Shaping a minibinder against SmtB

A tyrosine, with its broad ring and polar tip, marks one end of the binding site on SmtB, a bacterial transcriptional repressor. From there the site runs across a largely nonpolar helical surface to a stretch bearing arginines and a glutamine. Our binder is a helical protein of 83 residues.

Target sequence: MRDESKIIDAEAVHTARQSLPSEYSFAALELFYKVFADTTRIKILFALKEVELCVYDICAALSLKQSTVSQQLRFLRQTCIVKSRQEGKNVYYSLDDNHITSILLMGLEHINEKR

Starting binder: SEEARQERLRILAKLVEMYIEEAPPTSIHAAIAHPALEELVENGKSAIAVDLLKRIMKKFSKYADRFEELLELALERAKQEGN

This is the structural model for those sequences.
């Protein structure tokens, strides 16, 4: 099979290559960013960024069905993005990773930047 | 391509193995480990995933409950795969 690679600026290519993280880091970053690649998950994360909420209150805040929210919370907990605690008959959720709020706000700031 | 897909699965297995070997027991990035293991299970690498899941849950016992459901799925899938 023919392999056609062309280099225009060898010094720039060398510089870029020297700063690449490992292929394992690329895979890890992809998996991490995929957590945020779902509108429902983003909504839930924003609802939890400053308060702890049970499933029912997340549903009320976001106008979402319980089955949808519960499924996403299970995923978010399994991936350690949110944590839970039981208080009486209710389970309350909050963000587990200190940086999740920063990531959400940075993304929002970026999309609202003047062009 | 199928070759690129198999290479990705190998990279994911190695990524999890590197975390098991190199990270301290109190520091796990499960956001990366869990979806990597899930992809292995979904793509016919369940026996490898079972081994990695048992090892990660033993070393990172604080987070073990977050992998229990995936381990149950991986065990079931491994029987179906004939591994």

Every structure and outcome here is a computer prediction, and none has been measured. Each round makes one replacement in the current lead, the best design so far, and is compared with it.

1. What happens with Leu15Tyr, in the binder's first helix? It is predicted to diminish binding. Leucine lies against the target's Tyr24 and Ala28, whereas the tyrosine variant cannot be placed reliably. A larger side chain with a polar tip may fit this nonpolar spot poorly.

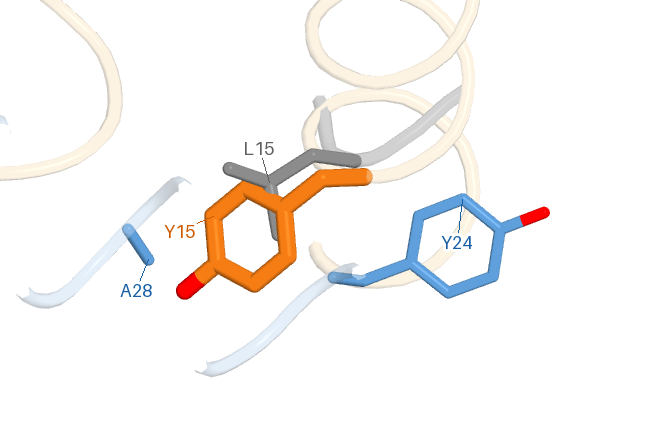
Leu15Tyr beside the target's Tyr24 and Ala28, with the old side chain in gray, the new one in orange and target residues in blue. Throughout, dashed lines are the polar contacts of just the one model drawn; the text follows the consensus of the predictions, so the two can differ.

2. How does Asp65Trp fare in the fourth helix? It scores far below the current lead. Aspartate forms a salt bridge with the target's Arg77, which an uncharged tryptophan cannot do, and the variant has no dependable binding position.

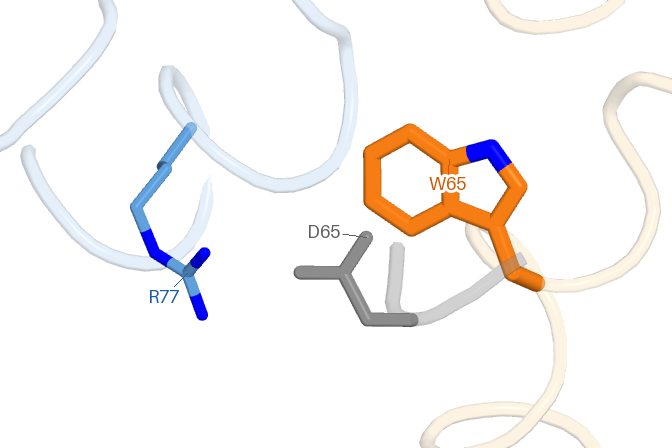
Asp65Trp with the target's Arg77.

3. What about Arg66Lys, next door? The calculation strongly disfavors it. Although close to the target's like-charged Arg77, the arginine rests against Gln78 and Cys80 and pairs with Asp96. With lysine, the arrangement of the complex becomes uncertain. Lysine keeps the charge, so arginine's reach and flat, hydrogen-bonding tip probably matter too.

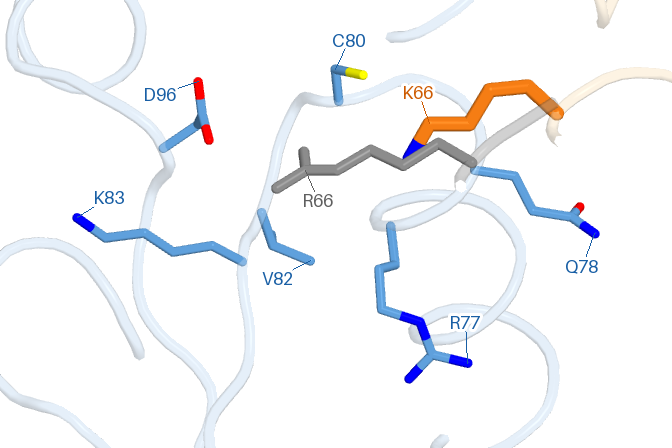
Arg66Lys among the target's Arg77, Gln78, Cys80, Val82, Lys83 and Asp96.

4. Does Tyr19His, in the first helix, make a difference? It scores about level with the current lead, which stays. The tyrosine only grazes the target's Ala28 and histidine makes no lasting contact, so there seems little to lose here.

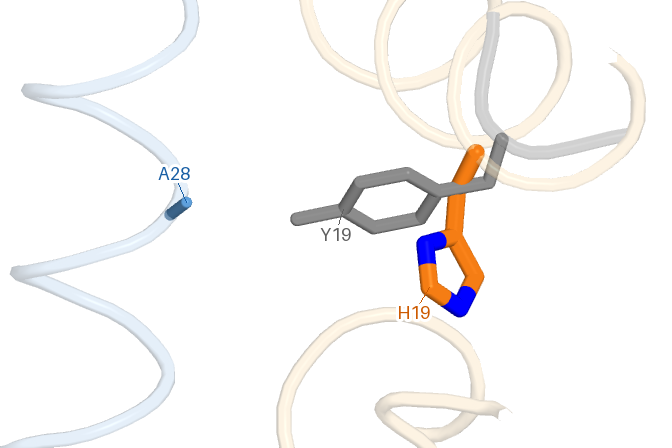
Tyr19His near the target's Ala28.

5. And Lys14Tyr, in the same helix? This replacement is disfavored by the calculation. Lysine lies along the target's Tyr24, and with tyrosine in its place no clear binding mode emerges. A flexible chain may settle against that ring more easily than a second, rigid ring can.

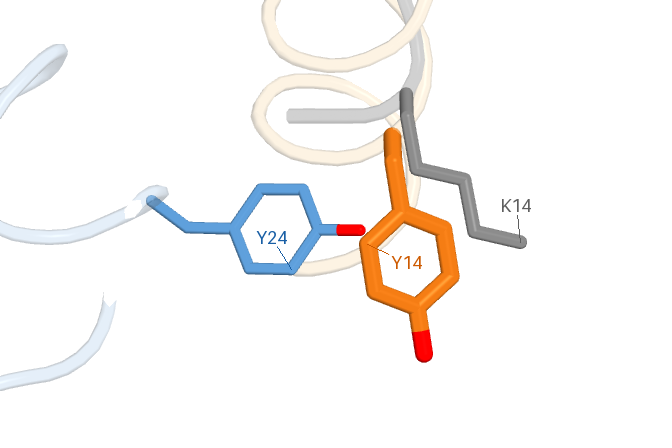
Lys14Tyr beside the target's Tyr24.

6. What does Ile11Pro do, one turn earlier? It is predicted to diminish binding sharply. Isoleucine also leans on the target's Tyr24, and the proline variant cannot be positioned with confidence. Proline lacks the backbone hydrogen that a helix needs, so it may distort the helix as well as remove that contact.

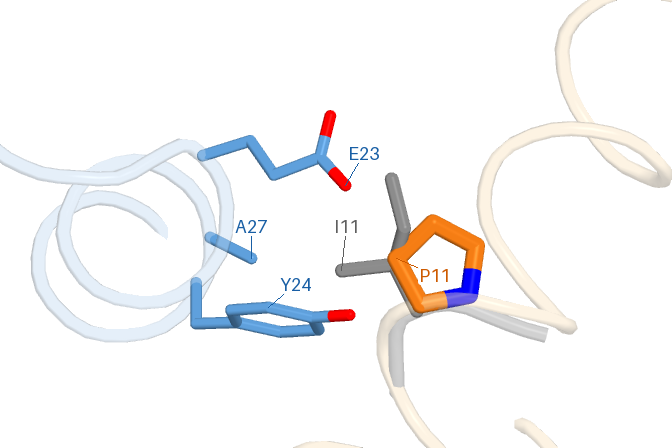
Ile11Pro laid onto the earlier design's pose, with the target's Glu23, Tyr24 and Ala27.

7. How does Ala31Met turn out in the second helix? It is predicted to boost binding and becomes the current lead. Alanine touches the target's Phe32 and Ile81 and makes a backbone hydrogen bond with Thr79. Methionine gives up that bond but keeps both nonpolar neighbors and reaches Val35, probably filling space that alanine leaves empty. Elsewhere, the binder's Ile28 now meets the target's Phe32, and its Arg66 hydrogen-bonds to the backbone of the target's Val82.

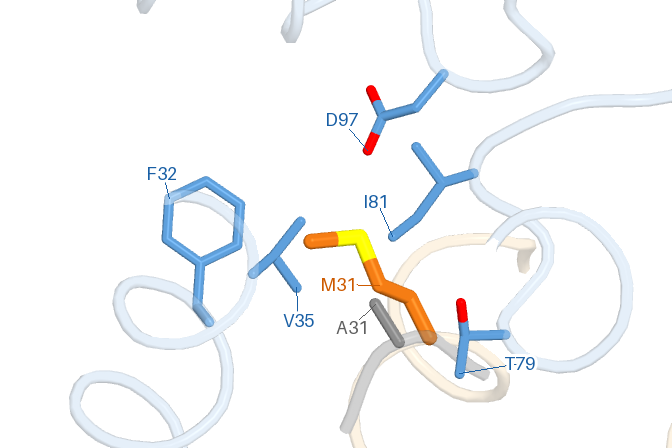
Ala31Met with the target's Phe32, Val35, Thr79, Ile81 and Asp97.

8. What comes of His34Tyr, a turn further on? It scores far below the current lead. Both rings sit against the target's Gln78 and Thr79, and tyrosine even adds a hydrogen bond to Gln78, while the binder's Ile28 loses touch with the target's Phe32. These small shifts do not explain so large a drop. An extra hydrogen bond is no guarantee of a better design.

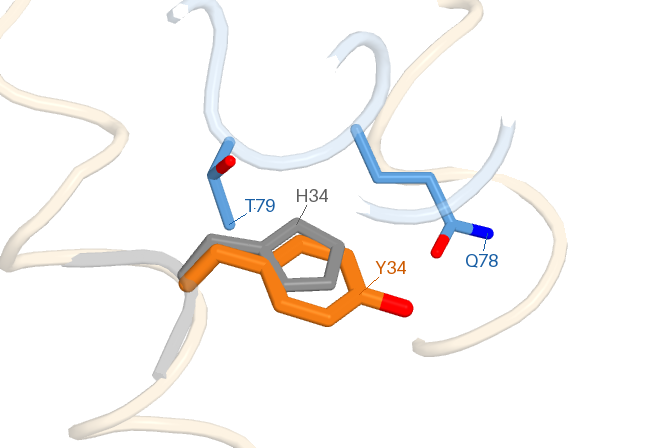
His34Tyr beside the target's Gln78 and Thr79.

9. What follows from Glu7Arg, a charge reversal early in the first helix? The calculation strongly disfavors it. The glutamate has no persistent contact with the target in the current lead, yet the arginine variant has no reliable placement. The contacts offer no explanation.

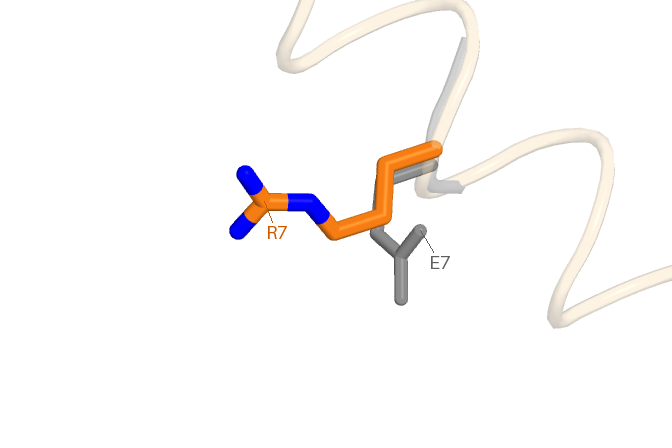
Glu7Arg laid onto the earlier design's pose, with no target residue close enough to draw.

10. Back at position 15, how does Leu15His do? A large loss of binding is predicted. Histidine trades leucine's contacts with the target's Tyr24 and Ala28 for contact with Ala27 and a hydrogen bond to Glu30, and the whole binder shifts. Its Tyr19, Met31 and Pro35 pick up the target's Tyr24, Thr79 and Phe75, respectively. However, its Ile11 leaves Tyr24, and its Arg8 moves away from both the target's like-charged Lys34 and its salt-bridge partner, Glu30.

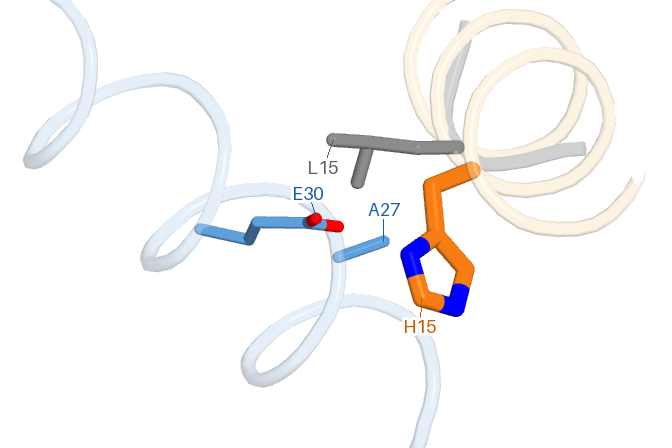
Leu15His with the target's Ala27 and Glu30, the old binder laid onto the new pose.

11. And Leu15Asn, with a smaller side chain? It scores below the current lead. Asparagine likewise meets the target's Ala27 and hydrogen-bonds to Glu30, with the binder sitting differently. Tyrosine, histidine and asparagine all bring polar groups, which suggests that the patch at the target's Tyr24 and Ala28 prefers a purely nonpolar partner.

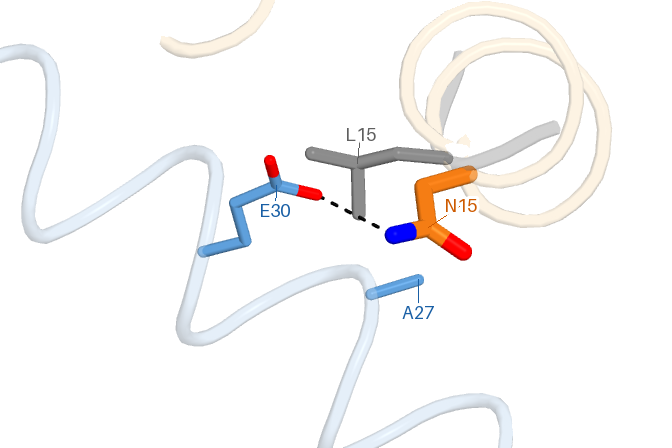
Leu15Asn with the target's Ala27 and Glu30, the old binder laid onto the new pose.

12. What is the effect of Ala36Leu, in the second helix? It is heavily disfavored by the calculation. Alanine just brushes the target's Leu31, and with leucine the complex is poorly defined. There may be no room for a larger side chain, either at the interface or within the binder.

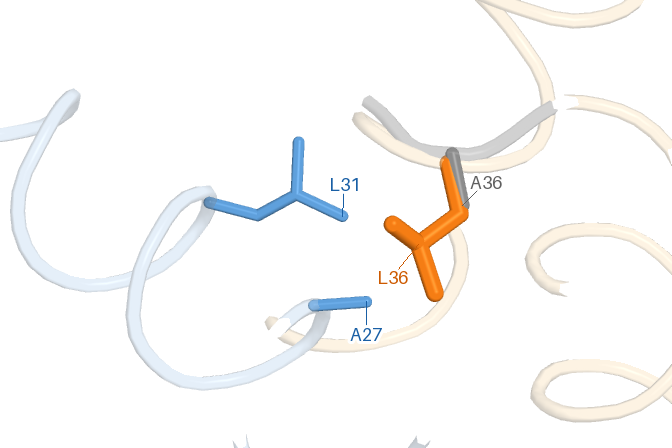
Ala36Leu laid onto the earlier design's pose, with the target's Ala27 and Leu31.

13. Returning to the fourth helix, what does Asp65Ser bring? It is predicted to diminish binding greatly. Serine is small and polar but cannot replace the salt bridge to the target's Arg77, and the binder's position becomes uncertain. Bulk alone is therefore unlikely to explain the tryptophan result.

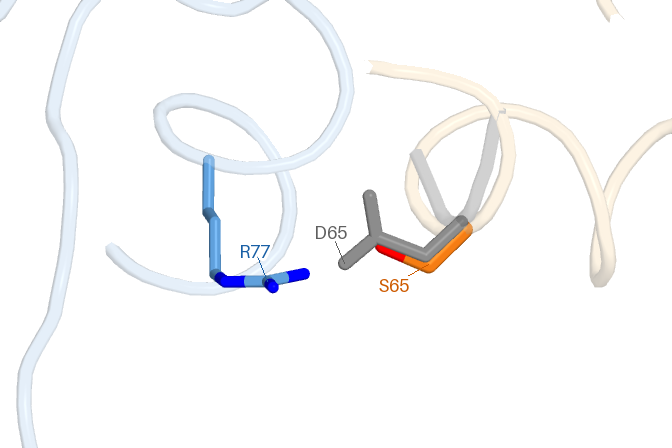
Asp65Ser laid onto the earlier design's pose, with the target's Arg77.

14. How does Arg66Trp compare? It scores far below the current lead. Here the arginine lies against the target's Arg77, Gln78 and Cys80 and hydrogen-bonds to the backbone of Arg77 and Val82. The tryptophan variant finds no dependable placement. Like lysine, it presumably cannot reproduce that combination of shape and hydrogen bonding.

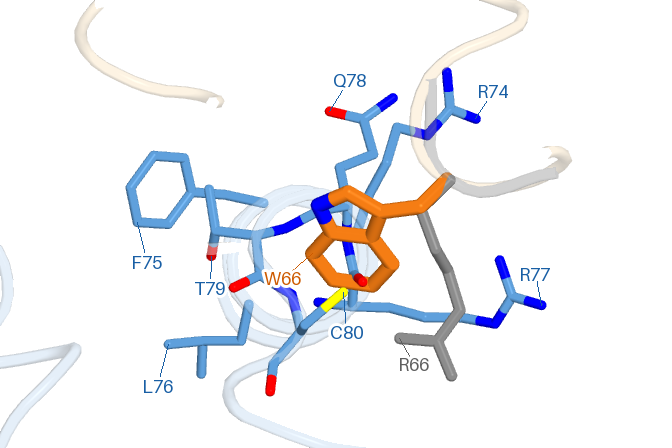
Arg66Trp laid onto the earlier design's pose, with the target's Arg74, Phe75, Leu76, Arg77, Gln78, Thr79 and Cys80.

15. Where does Asp65Thr land? The calculation strongly disfavors it, and again no clear complex emerges. Tryptophan, serine and threonine differ in size and shape, but all lack the negative charge, pointing to the salt bridge with the target's Arg77 as the likely requirement.

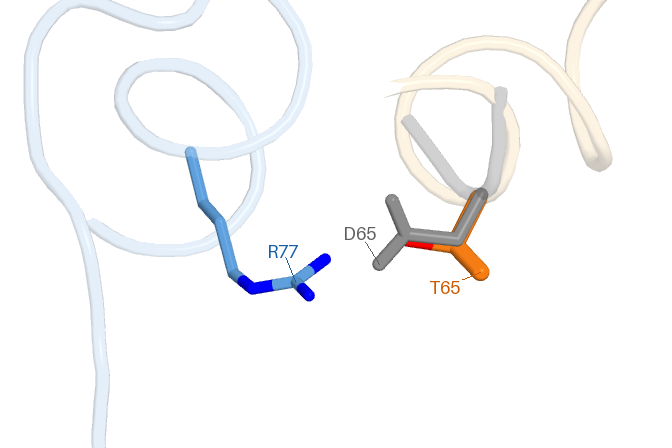
Asp65Thr laid onto the earlier design's pose, with the target's Arg77.

16. What does Pro35Leu do in the second helix? It scores above the current lead and takes its place. Proline touches only the target's Leu31, while leucine also reaches Phe75 and Thr79. The binder's Met31 meanwhile exchanges the target's Val35 for Thr79. Fuller coverage of this largely nonpolar surface is a plausible cause, and removing proline may also steady the helix.

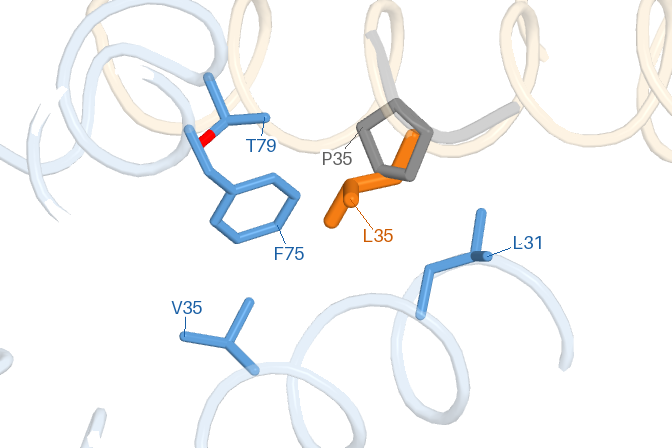
Pro35Leu with the target's Leu31, Val35, Phe75 and Thr79.

17. What about Leu35Phe at the same spot? It is predicted to diminish binding. Phenylalanine meets the same target residues, Leu31, Phe75 and Thr79. The binder's Ser27 gains contact with the target's Asp96 and its Met31 regains Val35, but its His34 parts from Gln78. Leucine may be about the right size, with proline too short and the ring large enough to displace its neighbors.

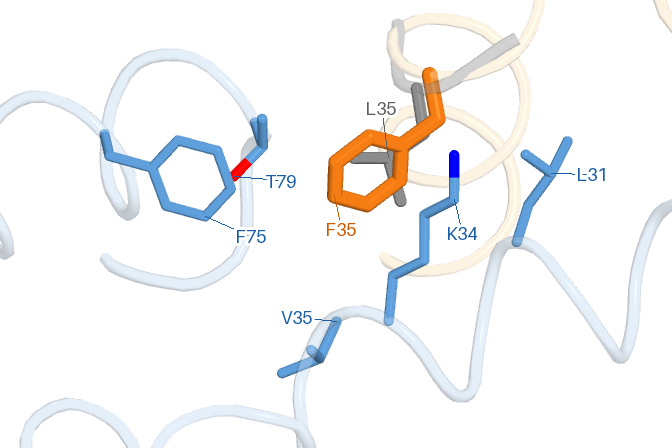
Leu35Phe with the target's Leu31, Lys34, Val35, Phe75 and Thr79.

18. How does Ile28Ala fare, earlier in that helix? Predicted binding is essentially unchanged, and the current lead stays. Alanine gives up isoleucine's contact with the target's Phe32, and the binder's Met31 slips off the target's Thr79. Neither contact appears essential.

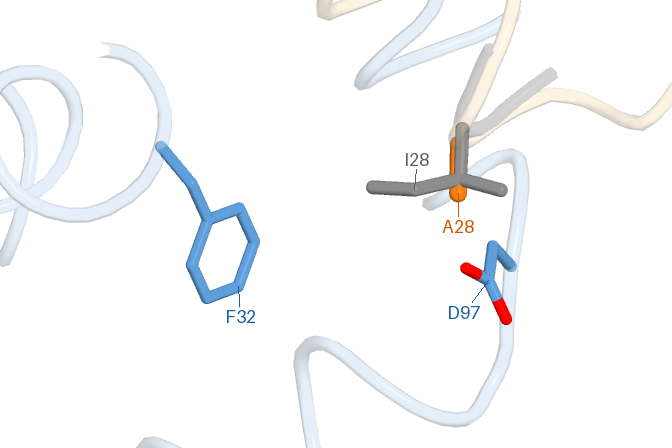
Ile28Ala with the target's Phe32 and Asp97.

19. And Ile32Asn, one turn along? It is disfavored by the calculation. Isoleucine nestles against the target's Ala28, Leu31 and Phe32, which asparagine only skims, and the binder's Ile28 also loses the target's Phe32. A polar amide is probably a poor match for this greasy surface.

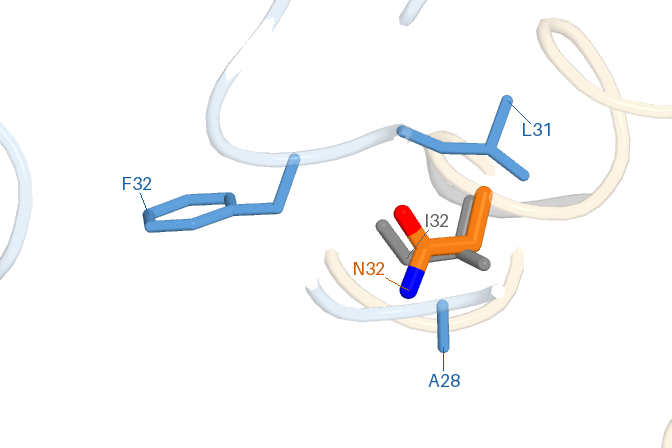
Ile32Asn with the target's Ala28, Leu31 and Phe32.

The best design overall carries Ala31Met and Pro35Leu. It scores far above the starting binder, and its interface is predicted with confidence.

Final binder: SEEARQERLRILAKLVEMYIEEAPPTSIHAMIAHLALEELVENGKSAIAVDLLKRIMKKFSKYADRFEELLELALERAKQEGN

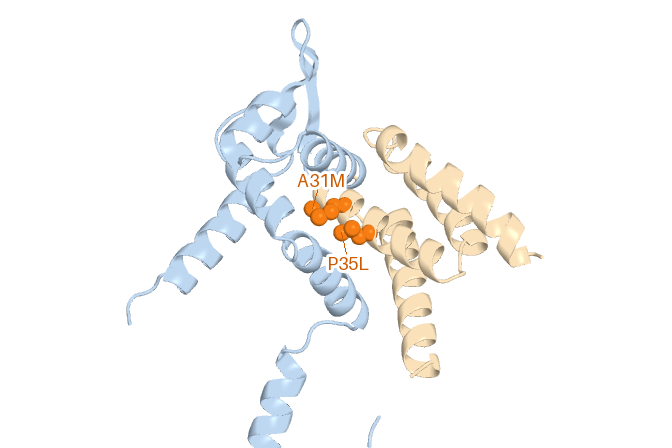
The whole final complex, with the target in pale blue, the binder in pale orange and the side chains that differ from the start as orange spheres.

So what does SmtB want from a binder? The predictions favor nonpolar, non-aromatic side chains on the second helix: Met31 against the target's Phe32 and Ile81, Ile32 against its Ala28, Leu31 and Phe32, and Leu35 against its Leu31, Phe75 and Thr79. Nearby, they favor keeping the binder's His34 and a small Ala36. On the first helix, they favor Ile11, Lys14 and Leu15 gathered around the target's Tyr24. On the fourth, they favor a negative Asp65 facing the target's Arg77, and arginine specifically at 66. The binder's Arg8 and Glu69 form further salt bridges, to the target's Glu30 and Arg74, though neither is varied here.

Binder positions 19 and 28 tolerate the replacements tried. The predictions argue against polar groups at 15 and 32, proline at 11, added bulk at 14, 34 and 36, phenylalanine in place of Leu35, loss of the charge at 65 and, for reasons the contacts leave open, arginine at 7.